Designing a minibinder for a GntR family regulator

The target is a GntR family transcriptional regulator from Geodermatophilus obscurus.

Target sequence: MWQVVTTFRPHTMQVAVLQELRRRIHDGELRPGTVIRVDAVAGALGVSRMPVREARMILEGEGLVTHRPHVGFTVPSLTAEELEEIYFIRALLEDEALRRALENTTDADRAAAREACRAAEEALHHGQVNAFSDNGRRFHEALLVPCHMPRLLRQLAGAQLGTCPPTDTPTGRP

Starting binder: MDDDDDDKKKEFFNKILRFFRELYALILDKLDEAFEVLEDIRSGDDEDAEKKYEELFEELKNEFEEILRQEREKGVYIF

The predicted pose of the binder on its target:
């Protein structure tokens, strides 16, 4: 006999674990190079290991976690060369998306871009860095969504080409 | 002592964010101008409209690429 109702419940815990791990990676609590240990995460979050393994698999598909032989699953770190390559690829894709988007942009798309810009200004006044970044992303999306290339947009949104987790580079320019 | 260092970091970061906000405004201005030129192309009102459009697209493209370059240089993921 199948336990279909019980199976529904476990995926909800997976979503909660996934969201918390994404937050910790985004906020820098899980730094680049950190090993994601299923037992440690399960213990810290008070959950069993299965939803943690499932969340890790999803994070790996998203590029927020990578497998390193003989080390385990880690939050990836990017070299300066890899970051340069990511931005080179982004520029190529975004230039083409922008050209196509301009032909299809509606009044609603322009209004969404203006609203994102206004919301970013409000976030700046309150010193809310995360809100500023969210609205910068919304501004970017409003300008490019009318390209009508959902596979391209998904690539740009992924961690490899889009909103990457913050790198902790204190030696960067002030 | 540590508070002074934190305050200086916050001020510098806010200047970076304000710089990005100014780039958004430039992009919006160019976007509005591009729409006006596209209307001229569709209506046939201006024989030079296609040339104007290509020039505006290149300017808009340059502003997009400037945001990406500044994100990379400053280590800030905003766009």
């Amino acid at each position: 006999m199948w336990q279909v109702v019980t199976t529904f419940r476990p995926h909800t815990m997976q979503v909660a674990v996934l969201q918390e791990l994404r937050r910790r990676i985004h906020d820098g609590e899980l730094r680049p190079g950190t090993v994601i240990r299923v037992d440690a995460v399960a213990g810290a979050l008070g959950v069993s290991r299965m939803p943690v393994r499932e969340a890790r698999m999803i994070l790996e598909g998203e590029g927020l976690v990578t497998h390193r032989p003989h080390v385990g699953f880690t939050v990836p770190s990017l070299t300066a060369e890899e970051l340069e390559e990511i931005y080179f690829i982004r520029a190529l894709l975004e230039d083409e998306a922008l050209r196509r988007a301009l032909e299809n942009t509606t009044d609603a798309d322009r209004a969404a871009a203006r609203e994102a810009c206004r919301a970013a200004e409000e976030a700046l006044h309150h010193g809310q860095v995360n809100a500023f970044s969210d609205n910068g992303r919304r501004f970017h999306e409003a300008l490019l969504v009318p390209c009508h290339m959902p596979r391209l947009l998904r690539q740009l949104a992924g961690a490899q080409l889009g909103t990457c987790p913050p790198t902790d580079t204190p030696t960067g320019r002030p | 002592m540590d508070d002074d260092d934190d305050d200086k970091k916050k001020e510098f970061f806010n200047k970076i964010l304000r710089f990005f906000r100014e780039l958004y405004a430039l992009i919006l201005d160019k976007l509005d101008e591009a729409f006006e030129v596209l209307e001229d192309i569709r209506s046939g009102d201006d024989e030079d409209a296609e040339k104007k459009y290509e020039e505006l697209f290149e300017e808009l493209k340059n502003e997009f690429e400037e945001i990406l370059r500044q994100e990379r240089e400053k280590g800030v993921y905003i766009f």

Every structure and binding outcome we discuss is computed, and none has been measured.

Candidate 1. We begin with F64V, and the result is a large predicted loss. Phe64, on the binder's second helix, rests against the target's Leu98, Leu143 and Leu144. With valine, no reliable binding pose emerges. Presumably the short side chain cannot fill this hydrophobic patch. The starting design remains the incumbent.

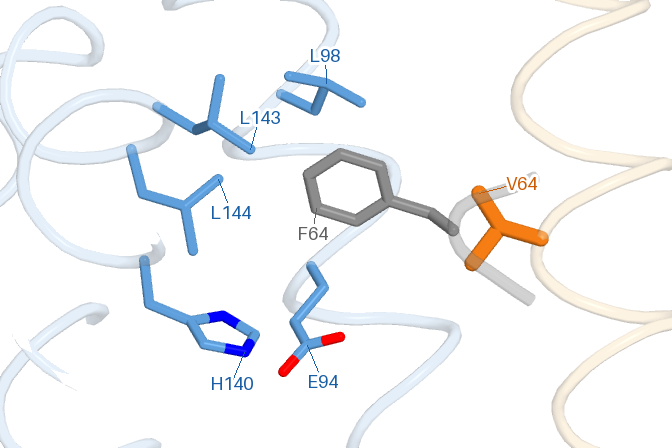
F64V, with the old side chain in gray, the new in orange, and target residues including Leu98, Leu143 and Leu144 in blue. Throughout, dashed lines are the polar contacts of just the one model drawn; the text goes by what most predictions agree on, which may be fewer bonds.

Candidate 2. L17E leaves predicted binding about level. Leu17, on the first helix, touches the target's Leu124 and Phe132. Glutamate keeps only Leu124, but the binder's Ile16 now reaches both, which may compensate. We keep the incumbent.

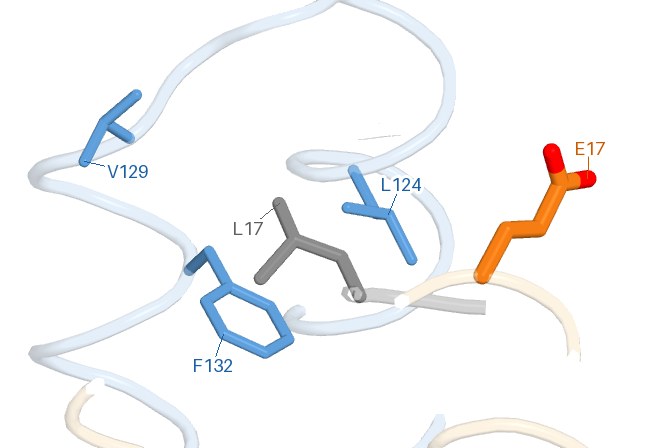
L17E beside target Leu124, Val129 and Phe132.

Candidate 3. K61N brings a large predicted loss. Lys61, on the second helix, lies against the target's Asp95, and the asparagine variant has no dependable pose. A long, positive side chain suits an acidic neighbor, and asparagine probably lacks the reach, the charge or both.

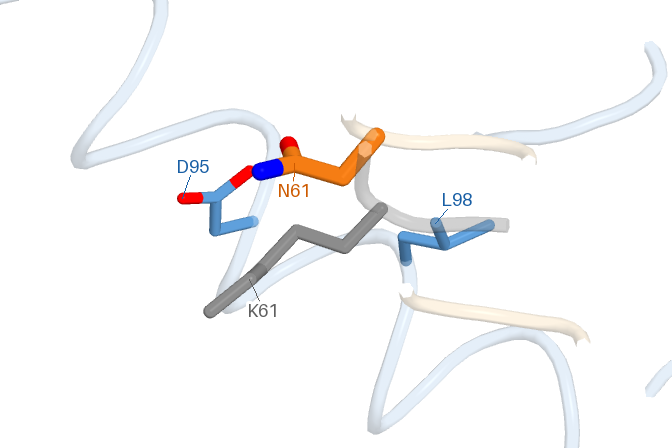
K61N laid onto the earlier design's pose, near target Asp95 and Leu98.

Candidate 4. For L68Q/F79L, we see a predicted loss. Leu68, on the second helix, contacts the target's Tyr87, Arg90, Ala91 and Glu94. Glutamine keeps the first two and hydrogen-bonds to Glu94, but lets go of Ala91. At the binder's C-terminus, Leu79 still touches target His140 but gives up Phe139 and a backbone hydrogen bond. Either replacement could be responsible.

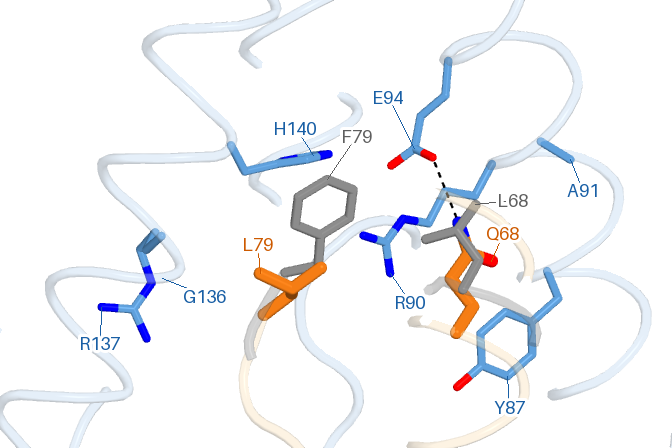
L68Q/F79L among target residues including Tyr87, Arg90, Glu94 and His140.

Candidate 5. R42Y/F64L produces a large predicted loss. Arg42, on the first helix, only grazes the target's Glu103, whereas Phe64 occupies the leucine patch. The variant cannot be placed with confidence. Given the valine result, we suspect the missing ring at 64, though the tyrosine may contribute.

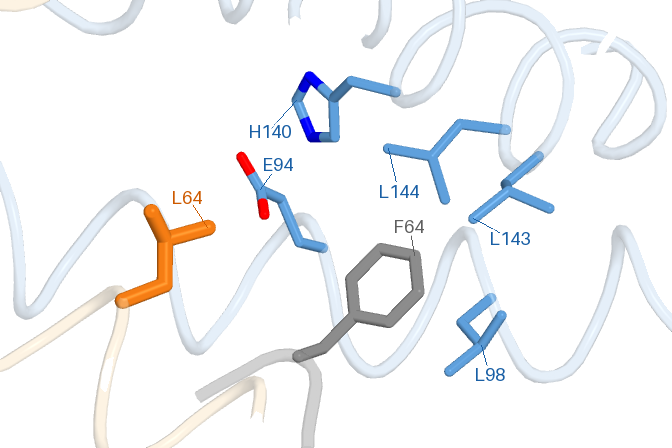
F64L laid onto the earlier design's pose, near target Leu98, Leu143 and Leu144.

Candidate 6. With Y24T/I78Y, predicted binding is essentially unchanged. Tyr24, on the first helix, meets the target's Gly136 and Phe139; threonine keeps Phe139 and trades Gly136 for Cys117. In the binder's tail, Tyr78 touches target Phe132 as isoleucine did, but loses the backbone hydrogen bond to Arg137. Both may be tolerated, or their effects may cancel. The incumbent stays.

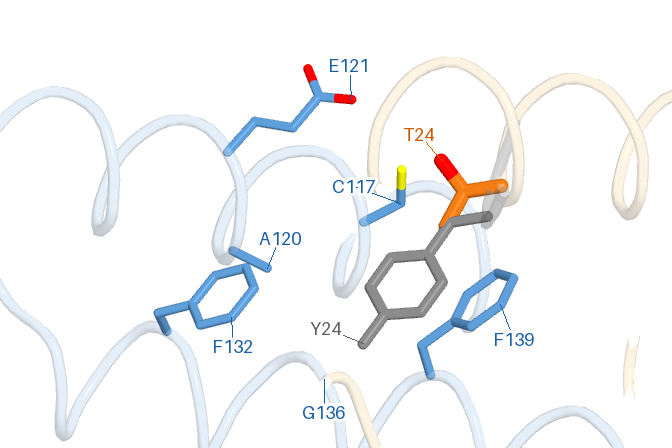
Y24T with target residues including Cys117, Gly136 and Phe139.

Candidate 7. R21E/E54N comes out as a predicted loss. Arg21, on the first helix, forms a salt bridge with the target's Glu121 and a hydrogen bond to the backbone of Cys117. Glutamate forfeits both and puts negative charge beside Glu121. On the second helix, Asn54 gives up the salt bridge to target Arg99. Poorer charge pairing is the likely cause, but we cannot divide the blame.

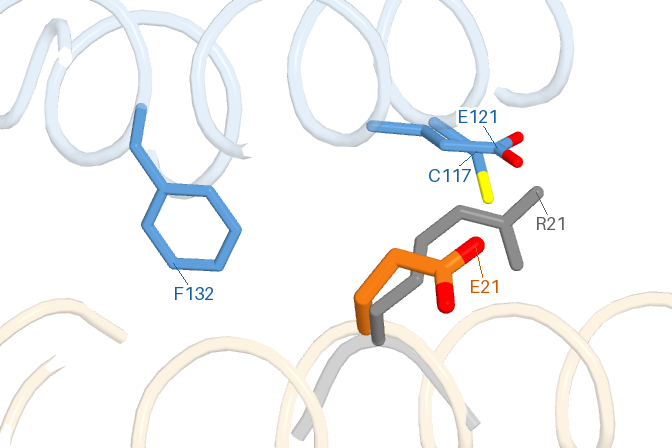
R21E near target Cys117, Glu121 and Phe132.

Candidate 8. K61N/E73V gives a large predicted loss. Glu73, on the second helix, has no stable target contact to lose, and once more no trustworthy pose appears. K61N did the same alone, so replacing the lysine beside target Asp95 is enough to account for it.

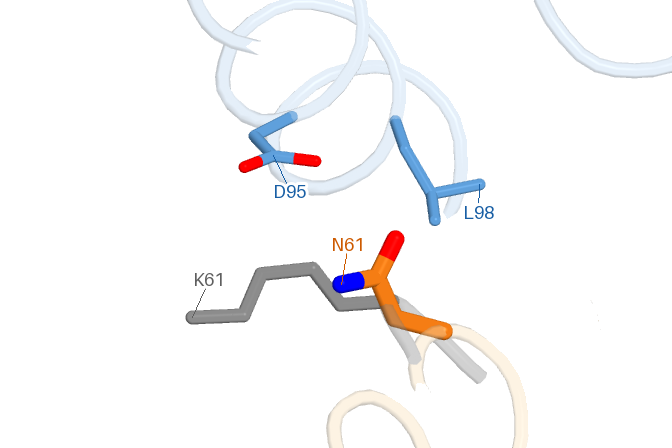
K61N placed on the earlier design's pose, with target Asp95 and Leu98.

Candidate 9. Y24F yields a large predicted gain. Without the hydroxyl, the binder's ring keeps the target's Gly136 and Phe139 and adds Ala120 and Phe132. We infer that this largely nonpolar site prefers a ring with no polar group to bury. That fits threonine too, which carries a hydroxyl and brought no gain in its pair. This becomes the incumbent.

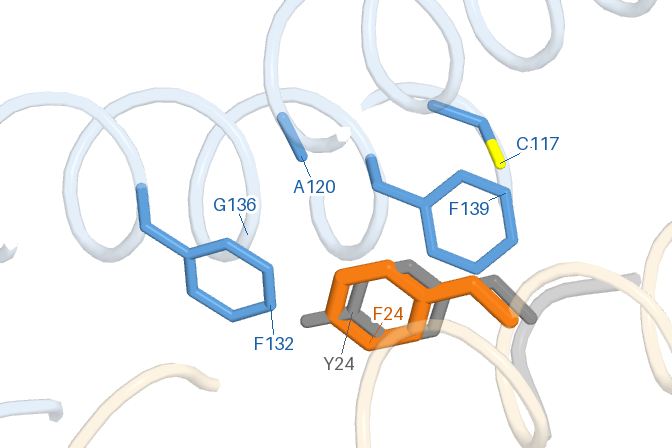
Y24F among target Cys117, Ala120, Phe132, Gly136 and Phe139.

Candidate 10. I16L makes no real difference to predicted binding. At this first-helix position, neither isoleucine nor leucine holds a steady contact with the target, so there is little for the swap to alter. We do not keep it.

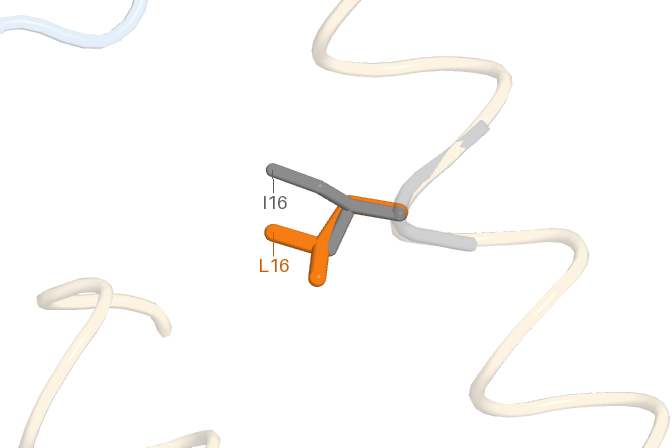
I16L, with no target residue close enough to be drawn.

Candidate 11. I16L/L68R delivers a predicted gain. Leu16 again stays clear of the target. Arg68 preserves leucine's contacts with target Tyr87, Arg90 and Ala91, and adds salt bridges to Glu94 and Asp95. The binder's Glu65 also stops crowding the like-charged Asp95. Since I16L alone was neutral, the arginine is the likely source: its long stem packs while its tip pairs with acids, a charge pairing glutamine could not offer. Both replacements join Y24F in the new incumbent.

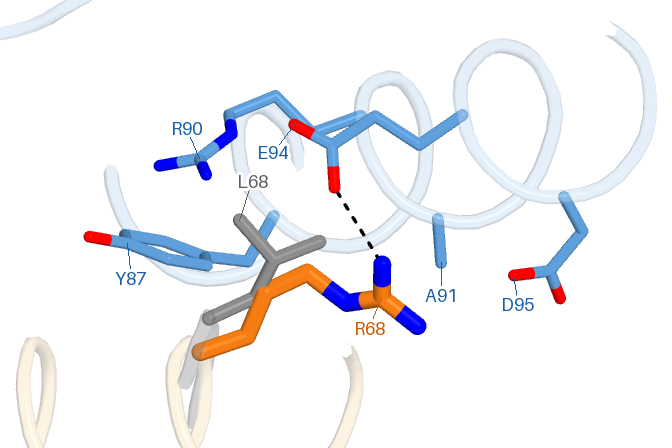
L68R with target Tyr87, Arg90, Ala91, Glu94 and Asp95.

Candidate 12. From F64Y we get a predicted loss. In the incumbent, Phe64 touches the target's Glu94, Leu98, Leu143 and Leu144. Tyrosine exchanges Leu144 for His140, and the binder's Phe24 slips off target Phe132. The ring seems to preserve a pose where smaller side chains did not, but the hydroxyl probably fits the leucine patch poorly.

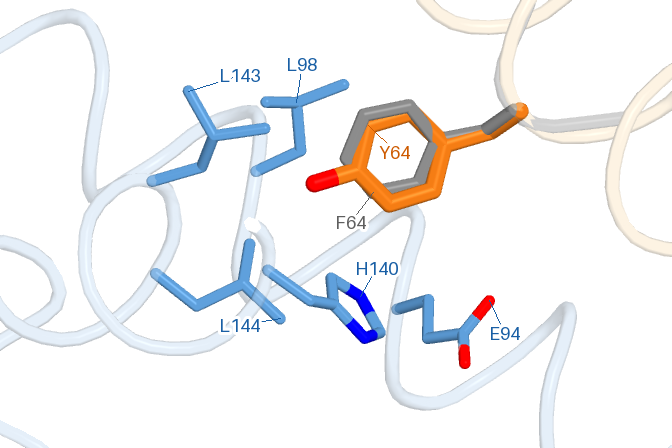
F64Y with target Glu94, Leu98, His140, Leu143 and Leu144.

Candidate 13. K9I is neutral for predicted binding. Early in the binder's first helix, neither lysine nor isoleucine makes a lasting target contact, so the added hydrophobic surface apparently finds no partner. The incumbent stands.

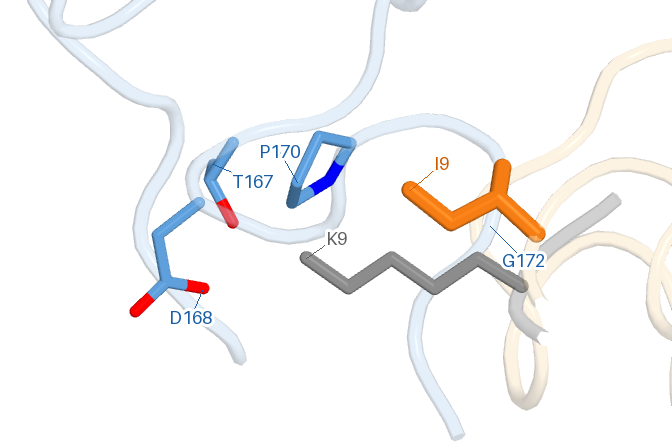
K9I near target Thr167, Asp168, Pro170 and Gly172.

Candidate 14. F35Y/E65L leads to a large predicted loss. On the first helix, Tyr35 leans on the target's Arg110 just as phenylalanine did. On the second, Glu65 had no steady contact, and leucine only brushes target Ala91. Elsewhere, the binder's Phe57 and Phe64 lose target Leu102 and Glu94 respectively, and its Arg68 shifts into a like-charge encounter with target Arg90. These shifts may matter, but contacts at the replaced positions do not explain the drop.

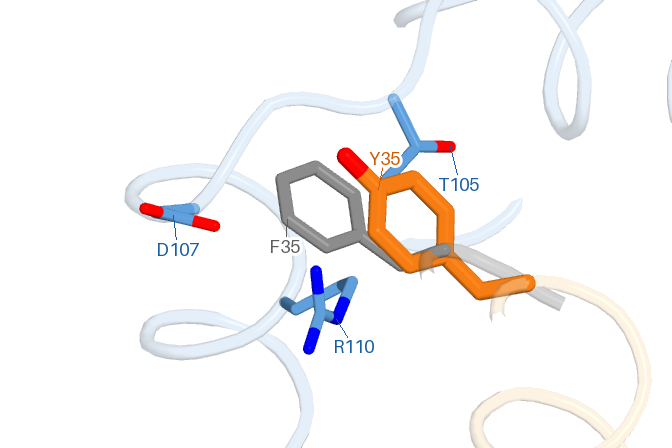
F35Y near target Thr105, Asp107 and Arg110.

Candidate 15. Predicted binding holds steady with K61R/Y77E. Arg61 stays against the target's Asp95 and forms a salt bridge with it. In the tail, Glu77 leaves target Tyr87, touches Thr163 and makes a backbone hydrogen bond with Ser133, while the binder's Phe79 loses its backbone hydrogen bond to target Gln160. It looks like an even trade, and we keep the incumbent.

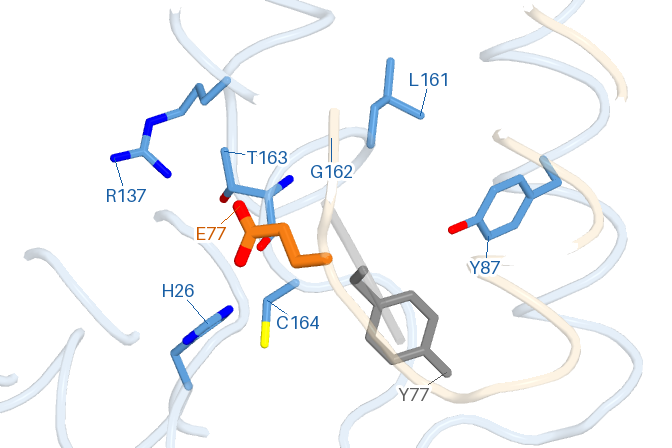
Y77E among target residues including Tyr87, Arg137 and Thr163.

Candidate 16. K74R/F79L results in a predicted loss. Lys74, on the second helix, scarcely reaches the target's Thr169, and arginine makes no steady contact. Leu79 keeps target His140 but loses Phe139 and the backbone hydrogen bond to Gln160. The binder's Ile27 and Phe64 also shed contacts. Both candidates carrying F79L fare worse, which casts suspicion on it without isolating it.

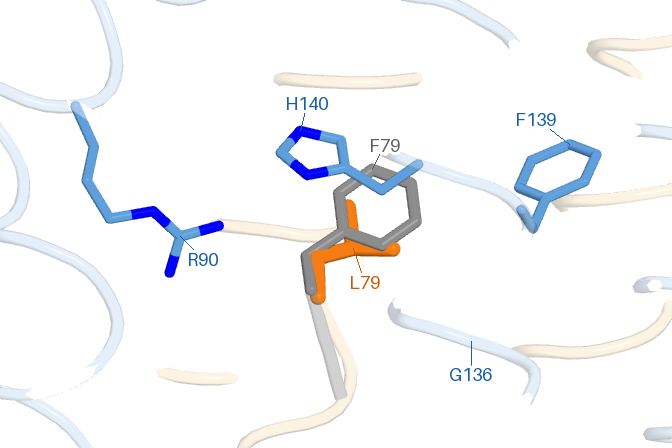
F79L near target Arg90, Gly136, Phe139 and His140.

Candidate 17. Y77E/F79V leaves predicted binding roughly where it was. Glu77 gives up target Tyr87 for glancing contacts, mostly between Gln160 and Pro166. Val79 trades target Phe139 for Gly136 while retaining His140 and the backbone hydrogen bond to Gln160. So a ring at 79 is not indispensable. Keeping a backbone bond, which both leucine variants lost, may matter more. The incumbent stays.

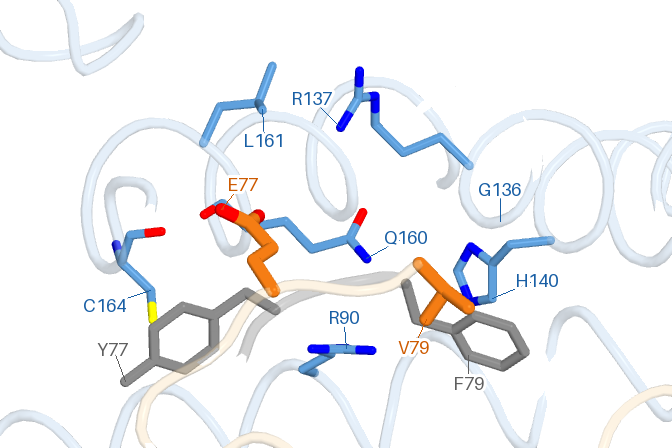
Y77E/F79V among target residues including Gly136, His140 and Gln160.

Candidate 18. K61R alone produces no clear change in predicted binding. Arginine keeps lysine's contact with target Asp95 and adds a salt bridge, with no evident benefit. Together with the asparagine results, this suggests that either long, positive side chain will serve. We keep the lysine.

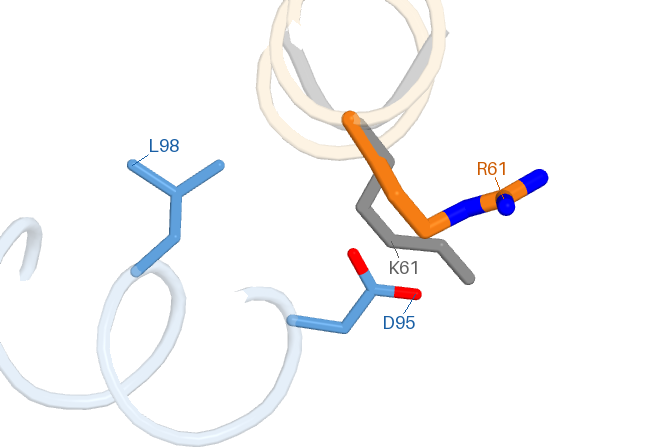
K61R beside target Asp95 and Leu98.

The best design overall is candidate 11, carrying I16L/Y24F/L68R. It shows a large predicted gain over the start, and its modelled interface is confident.

Final binder: MDDDDDDKKKEFFNKLLRFFRELFALILDKLDEAFEVLEDIRSGDDEDAEKKYEELFEELKNEFEEIRRQEREKGVYIF

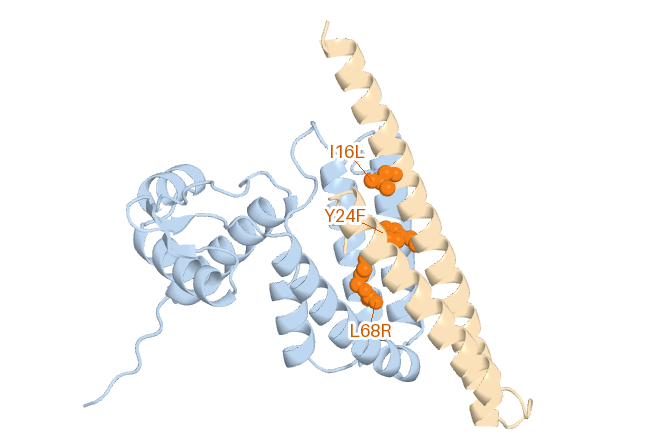
The final complex, with the target in pale blue, the binder in pale orange, and the side chains of I16L/Y24F/L68R as orange spheres.

So what does this target want? The predictions favor phenylalanine at two hydrophobic sites: binder position 24, against the target's Ala120, Phe132, Gly136 and Phe139, and position 64, against Leu98, Leu143 and Leu144. Tyrosine does worse at both. Nonpolar contacts from the binder's Phe20, Ile27, Leu28, Phe57 and Leu60 extend the interface, though we have not varied them.

They also favor long, positive side chains facing the target's acids: arginine at binder position 68 for Glu94 and Asp95, lysine or arginine at 61 for Asp95, and probably arginine at 21 for Glu121. The tail appears to benefit from a backbone hydrogen bond at 79, while positions 9, 16, 17 and 77 tolerate the replacements tried.

The predictions argue against a smaller side chain at 64 and asparagine at 61. With less certainty, because the replacements came in pairs, they also disfavor a negative charge at 21, leucine at 79, and the combination F35Y/E65L.